# Mutational analysis of a minibinder against a histidine phosphatase family protein

The binder covered a patch of helix and loop, rich in aromatic and basic side chains, on a histidine phosphatase family protein from Pseudomonadota. All structures and effects on binding were computed, not measured.

Target sequence, possibly one domain of the protein: MSHIITRWWWIRHAPVTVANGRLYGQRNLPADISDKKIFSHLAEIIPKPSIWITTPLQRTTQTANAIANAAGINPEYKIESAFIEQNFGDWQGMTWEELRKSKNNGFHRFWVAPANESAPSGESFIDVMKRVNPAIDKLTKTYKGKNIISVAHGGSIRAAIAHALKLSPENALGIMIENCSLSIIDHIKGPSKGEEWRINTINSYPHFNTQEKLP

Starting binder: MTEEEYVAAALELVKDQADTVEYADVEIEGDTAYAQVEYKQNGREYVAFFALDKDGELQRSNIIEK

Predicted starting complex, target first:
């Protein structure tokens, strides 16, 4: 083979059902792993062997464990801090009512654009891209030619897709990444110094039922 | 456009999915109105953010389950 493929399997952690209507960001809340069908489905399609990556937040490791258990394996996880969810700073733990009453100029604007704004003491989405992009490049080189399963967050997965496609930060925020969804992204290294990224799959959600109207 | 007209435009954007609207507001900044609409759909709660241009036309949206 004249080229080398490193395949990234990005999985967003299972839902957080104990947030109680509060913005959670980097709060270390557990995942709800009760939907066994989703993990059995993911276990059937993930590759073996693979490199397994989680973030420092327990919901990613809990989701990875649910998939691995359904697959009958017990991998070691590399914890990659660069893939942690966007830090929403002082807004973390607040209800949406508390947030809108806080007199924080630009709160409405933050959620639609621009991607360079941050919560007080938090990160912008551009800050997330700045830490995610180099980590992807480093890990891609370290695990060249292998499958990498990365259980992570909506923000970090959007950043990964944007890195591959050279999307603007604002356009990356328009990508829907559902809990337990699978996004597959290839890095292709040619025989010399040529390389490219190729998207295989974005936001594949098992057992999706479209009879409900989307929000 | 007035704030009331911008709010009406934002409410129109959710009318087909919202069972009830719990809150709506807009902040006008230059030529852009930034709307927030909180609503319930099928027992679940959502907050929608919209950027509307000077004519009330949708430019960006983000809908988040609460």
């Amino acid at each position: 083979m004249s080229h080398i493929i490193t395949r990234w399997w990005w999985i967003r952690h299972a839902p957080v059902t104990v947030a109680n209507g509060r913005l959670y960001g980097q709060r270390n809340l557990p995942a709800d792993i009760s939907d066994k069908k989703i993990f059995s489905h993911l276990a059937e399609i993930i590759p073996k062997p693979s490199i397994w990556i989680t973030t420092p937040l327990q919901r990613t490791t809990q989701t990875a464990n649910a998939i691995a258990n359904a697959a009958g394996i017990n991998p070691e996880y590399k914890i990659e801090s660069a893939f942690i969810e966007q830090n929403f700073g002082d807004w973390q733990g607040m209800t949406w009512e508390e947030l809108r009453k806080s007199k924080n100029n630009g709160f409405h604007r933050f959620w639609v654009a621009p991607a360079n704004e941050s919560a007080p003491s938090g990160e912008s989405f551009i800050d997330v891209m700045k830490r995610v992009n180099p980590a992807i490049d480093k890990l891609t080189k370290t695990y060249k030619g292998k499958n990498i399963i990365s259980v992570a967050h909506g923000g970090s997965i959007r950043a990964a897709i944007a890195h591959a496609l050279k999307l603007s930060p604002e356009n990356a925020l328009g990508i829907m990444i559902e809990n337990c969804s699978l996004s597959i992204i290839d890095h292709i290294k040619g025989p010399s110094k040529g390389e490219e990224w190729r998207i295989n799959t974005i936001n594949s959600y098992p057992h999706f039922n479209t009879q409900e109207k989307l929000p | 456009m007035t704030e009331e007209e911008y709010v009406a435009a934002a409410l129109e954007l959710v009318k087909d999915q919202a069972d009830t609207v719990e809150y709506a507001d807009v902040e006008i900044e230059g030529d852009t109105a930034y709307a927030q609409v909180e609503y319930k759909q099928n027992g679940r709660e959502y907050v929608a953010f919209f950027a509307l241009d000077k004519d009330g036309e949708l430019q960006r949206s983000n809908i988040i389950e609460k």

The 66-residue binder faced the target with four strands. Each mutant was made from the current lead, initially the starting design, and compared with it. All mutations were in the binder, and residues numbered above 66 belong to the target.

1. The mutant combining Y to V at position 23, E to Y at 38, F to Y at 49 and R to W at 60 was predicted to lose much of its affinity. No reliable pose emerged. The mutations removed the binder's E38 salt bridge to target R100 and its R60 hydrogen bond to the E170 backbone, but their effects could not be separated.

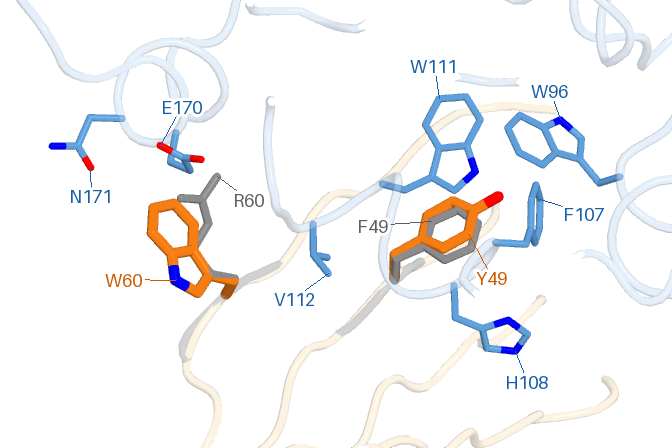
F to Y at 49 and R to W at 60 on the earlier pose (old side chains gray, new orange), with target W96, F107, W111 and E170 in blue. Here and below, any dashes link polar atoms that lie close in one sampled model; the text follows the consensus of the predictions, so the two can differ.

2. In predicted binding, E to Q at position 27 with Q to Y at 36 was an improvement. Both positions left target H108. Q27 lay against K103 and F107, while the larger Y36 contacted R100, G106 and F107 and hydrogen-bonded to the W96 backbone. Either mutation could have been responsible, and both were carried forward.

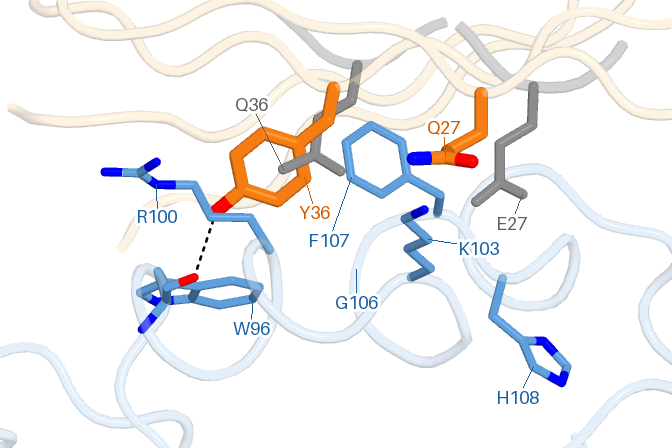
E to Q at 27 and Q to Y at 36, with target W96, R100, K103 and F107.

3. Y to R at position 23, D to S at 25, Q to Y at 27 and Y to I at 46 together conferred greatly diminished modelled binding. R23 paired with target E97 but brought positive charge close to R100, which lost its salt bridge to binder E38. Positions 25 and 27 also left F107.

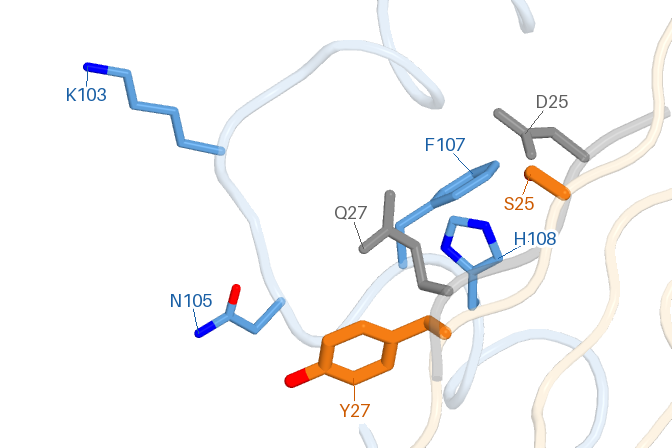
Q to Y at 27 and D to S at 25, with target K103, F107 and H108.

4. With E to Q at position 38 and R to L at 60, interaction was predicted to be strongly disfavoured. The binder could not be placed with confidence. Glutamine cannot form the salt bridge to target R100, nor can leucine replace arginine's hydrogen bonds to the V112 and E170 backbones, so either loss may have mattered.

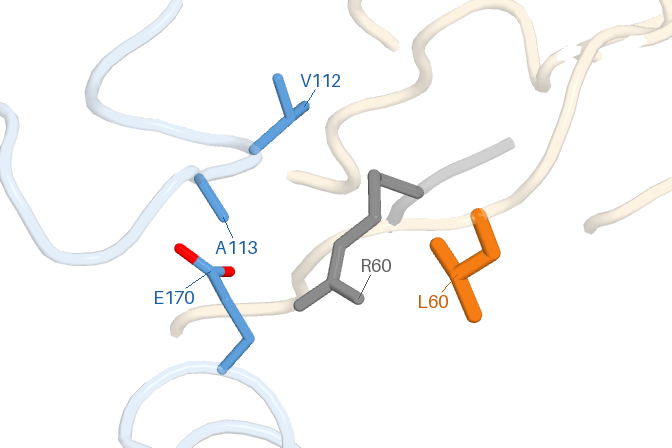
R to L at 60 on the earlier pose, with target V112, A113 and E170.

5. The mutant with Y to A at position 36 was expected to lose affinity. Alanine touched only target H108, giving up tyrosine's contacts with W96, R100, G106 and F107, and the binder shifted. This suggested that the ring helped to seat the sheet.

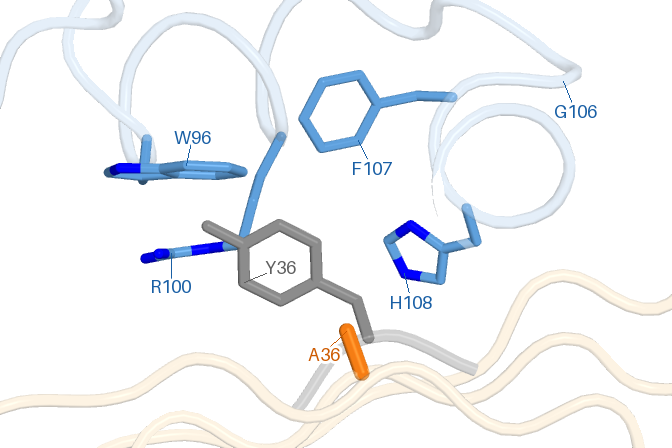
Y to A at 36, with target W96, R100, G106, F107 and H108.

6. In computed binding, Y to F at position 34 with Y to W at 36 was a step backward. F34 kept target R109 and V112 but exchanged F107 for H108. W36 rested on R100 and H108 without the hydrogen bond to W96, hinting that aromatic bulk alone was insufficient.

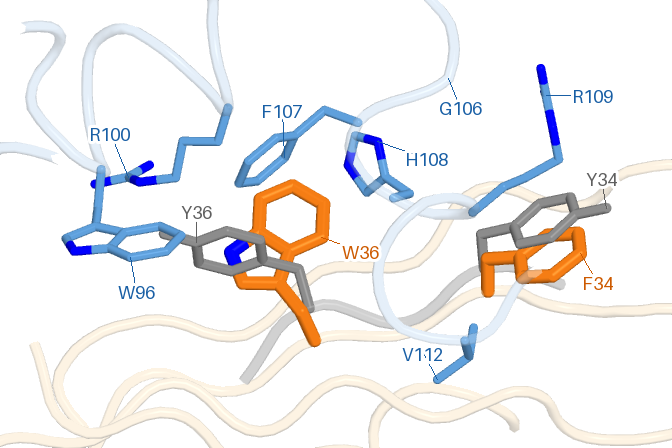
Y to F at 34 and Y to W at 36, with target R100, F107, H108 and V112.

7. D to E at position 25, Q to D at 27, Y to L at 36 and Q to H at 41 conferred diminished predicted binding. The pose shifted, and the first three positions all traded target F107 for H108. Leucine offered no hydroxyl for the W96 backbone, and H41 lost a glancing contact with the target's C-terminus.

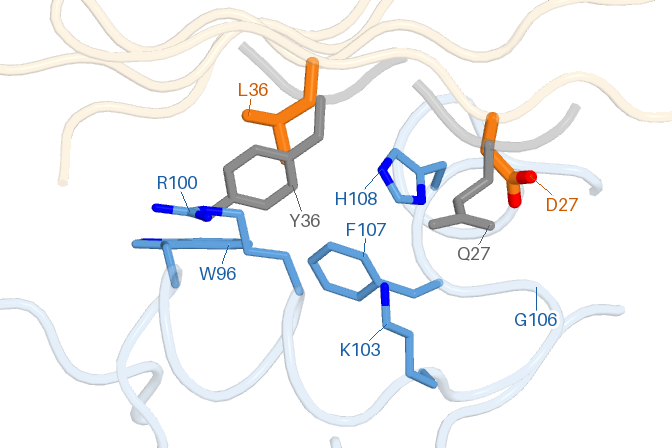
Y to L at 36 and Q to D at 27, with target R100, K103, F107 and H108.

8. With Q to N at position 27, F to V at 49, E to M at 65 and K to H at 66, modelled interaction was heavily disfavoured. The smaller V49 kept target W111 but lost W96, and N27 moved to H108 as the binder shifted. New contacts, from M65 to E178 and N179 and a hydrogen bond from H66 to W96, apparently did not compensate.

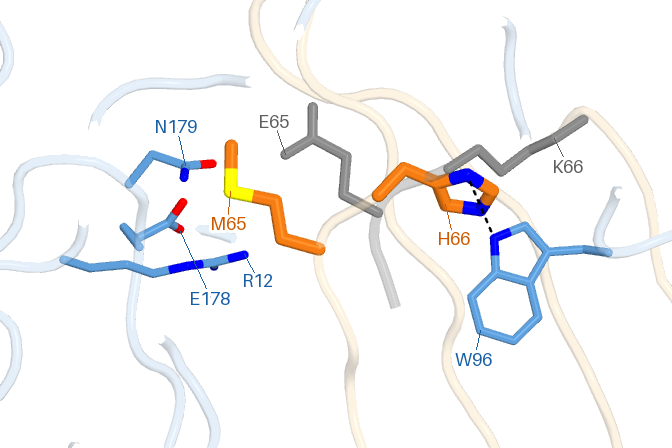
K to H at 66 and E to M at 65, with target W96, E178 and N179.

9. The mutant with F to Y at position 49 alone was predicted to lose affinity. The ring kept target W111 but exchanged W96 for F110, and binder Q27 left K103 and F107 in a shifted pose. A polar hydroxyl was probably hard to accommodate beside the two tryptophans.

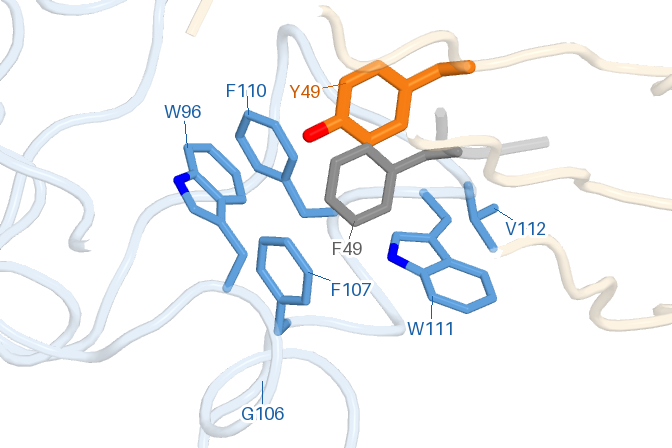
F to Y at 49, with target W96, F110 and W111.

10. In modelled binding, D to K at position 25, Y to F at 39, V to L at 47 and K to L at 66 were together a large step backward. L47 moved from target W96 to F107, L66 stayed on W96, and F39 made no lasting contact. K25 lost F107, perhaps because its reversed charge suited this basic surface poorly.

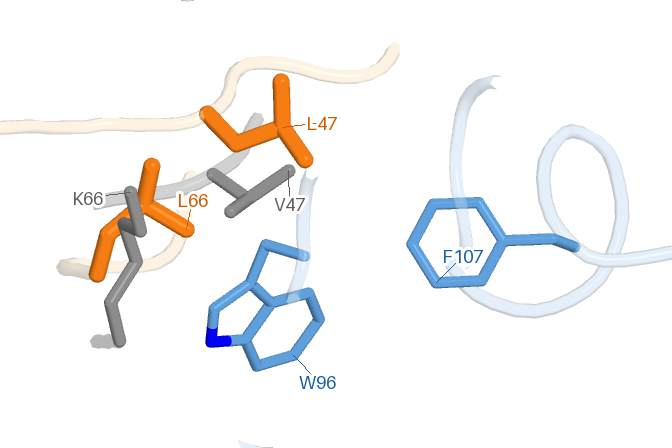
V to L at 47 and K to L at 66, with target W96 and F107.

11. Judged against the current lead, R to I at position 60 conferred sharply diminished predicted binding. Arginine had lain against target V112 and hydrogen-bonded to the V112 and E170 backbones. Isoleucine held no stable contact and the binder adopted a different pose, suggesting that R60 was an anchor.

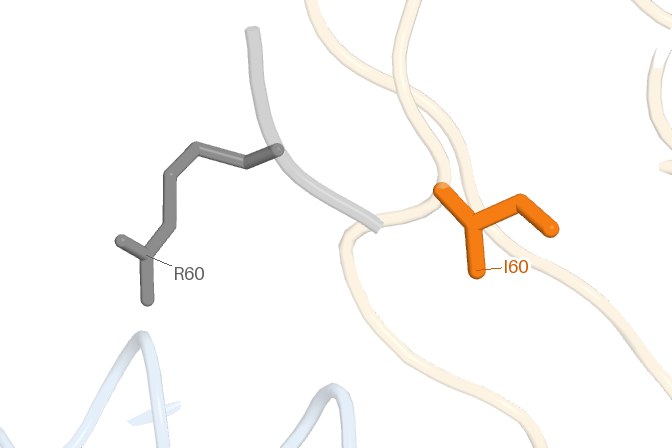
R to I at 60, with the earlier binder laid onto the new pose.

12. With Q to I at position 27 and E to Y at 65, computed interaction was essentially unaffected, and the current lead was retained. I27 kept target K103 and swapped F107 for H108, while Y65 only grazed E178. Binder Y36 lost its hydrogen bond to W96, so neither that loss nor contact with H108 necessarily brought a net penalty.

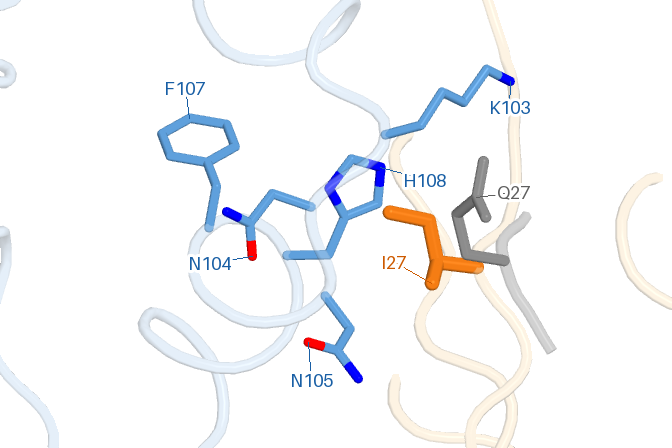
Q to I at 27, with target K103, F107 and H108.

13. The mutant with Q to V at position 27 and A to I at 51 was expected to lose affinity. V27 touched target H108 but neither K103 nor F107. I51 remained on V112 while binder Y34 lost it, possibly through crowding by the larger side chain.

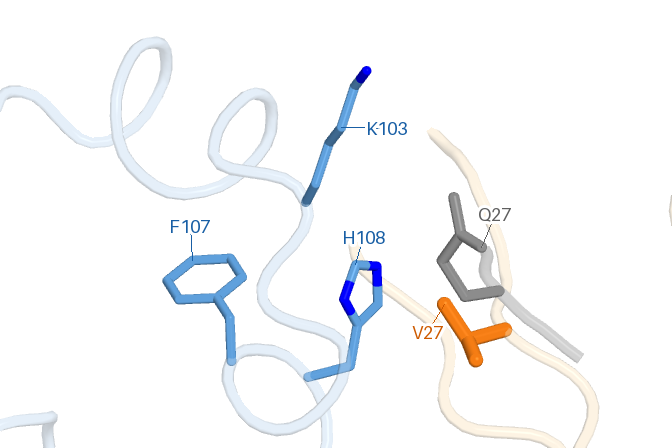
Q to V at 27, with target K103, F107 and H108.

14. In predicted binding, Y to F at position 23 was neither a gain nor a loss, and it was not kept. Both rings rested against target R100, so the hydroxyl appeared dispensable.

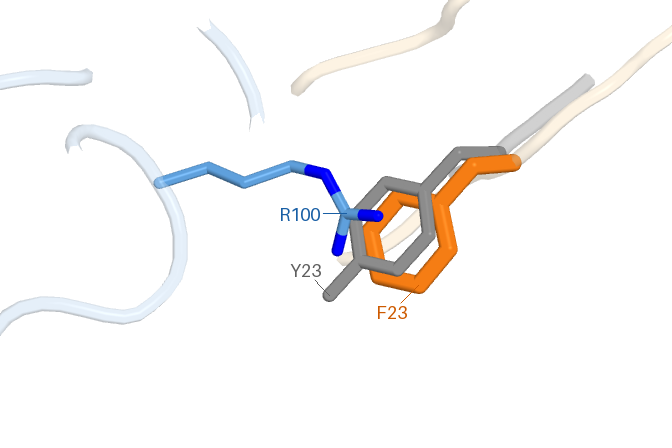
Y to F at 23, with target R100.

15. R to Y at position 60 conferred diminished modelled binding. Tyrosine kept none of arginine's contacts with target V112 and E170, and the binder shifted. Like isoleucine, it presumably could not match arginine's flexible reach and multiple hydrogen-bond donors.

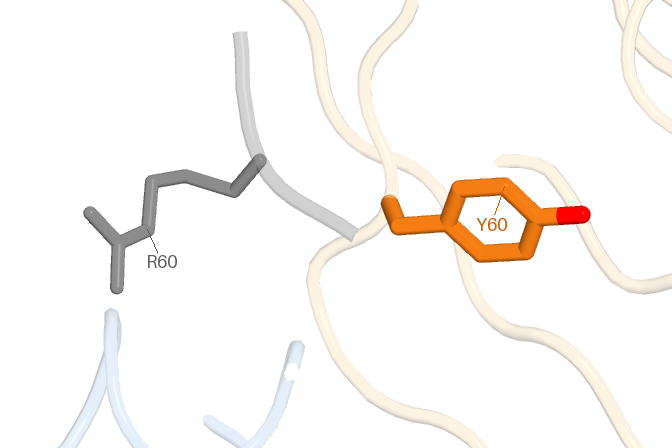
R to Y at 60, with the earlier binder laid onto the new pose.

16. With Q to N at position 27 alone, interaction was predicted to be favoured, and this mutant became the current lead. The shorter amide touched the same target residues, K103 and F107, so the contacts did not explain the gain. In mutant 8, the accompanying mutations had evidently masked this benefit.

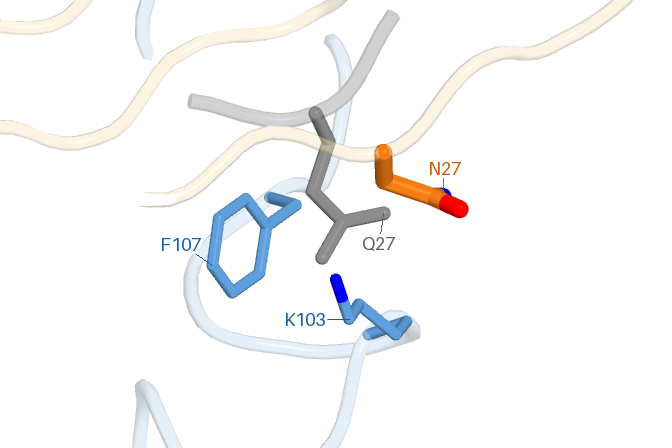
Q to N at 27, with target K103 and F107.

17. The mutant combining Q to N at position 17, Y to Q at 34, V to I at 47 and L to A at 58 was predicted to gain affinity, and all four mutations were kept. Position 34 moved from target R109 and V112 to F107, and I47 presented a larger hydrophobic group to W96. Positions 17 and 58 had no persistent target contact. No single mutation could be credited.

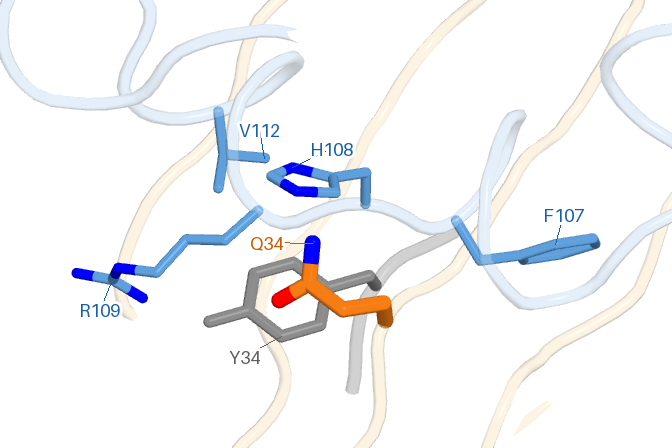
Y to Q at 34, with target F107, H108, R109 and V112.

18. In computed binding, D to Q at position 25 was a large step backward. In the current lead, D25 formed a salt bridge with target K103. Neutral glutamine kept F107 but lost that bridge, and the hydrogen bond between K103 and the binder's V26 backbone also disappeared. The carboxylate probably held the lysine against the first strand.

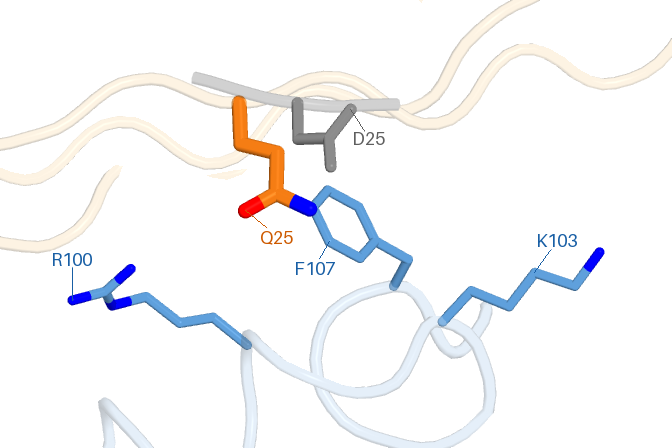
D to Q at 25, with target R100, K103 and F107.

Mutant 17 was the best design overall and was predicted to bind far better than the start, with a confidently modelled interface. It differed from the start in carrying N17, N27, Q34, Y36, I47 and A58.

Final binder: MTEEEYVAAALELVKDNADTVEYADVNIEGDTAQAYVEYKQNGREYIAFFALDKDGEAQRSNIIEK

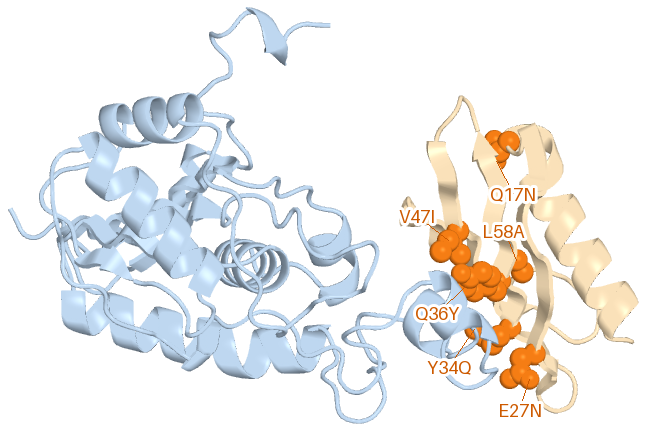
The final complex, with the target pale blue, the binder pale orange and side chains that differ from the start as orange spheres.

The predictions favoured hydrophobic cover for the target's tryptophans, with binder F49 on W96 and W111 and I47 on W96. They favoured tyrosine at 36 against target R100, G106 and F107, and short polar side chains facing K103 and F107, namely aspartate at 25 and asparagine at 27. Arginine was preferred at 60, where it hydrogen-bonded to the V112 backbone despite the nearby positive charge of target R109. Target R100 accepted tyrosine or phenylalanine at binder position 23 and paired with E38, although that acid was never mutated alone. The predictions argued against removing the charge at 25, shrinking 36 to alanine, adding a hydroxyl at 49 or placing a hydrophobic or aromatic side chain at 60. Less directly, they also argued against positive charge at 23 or 25.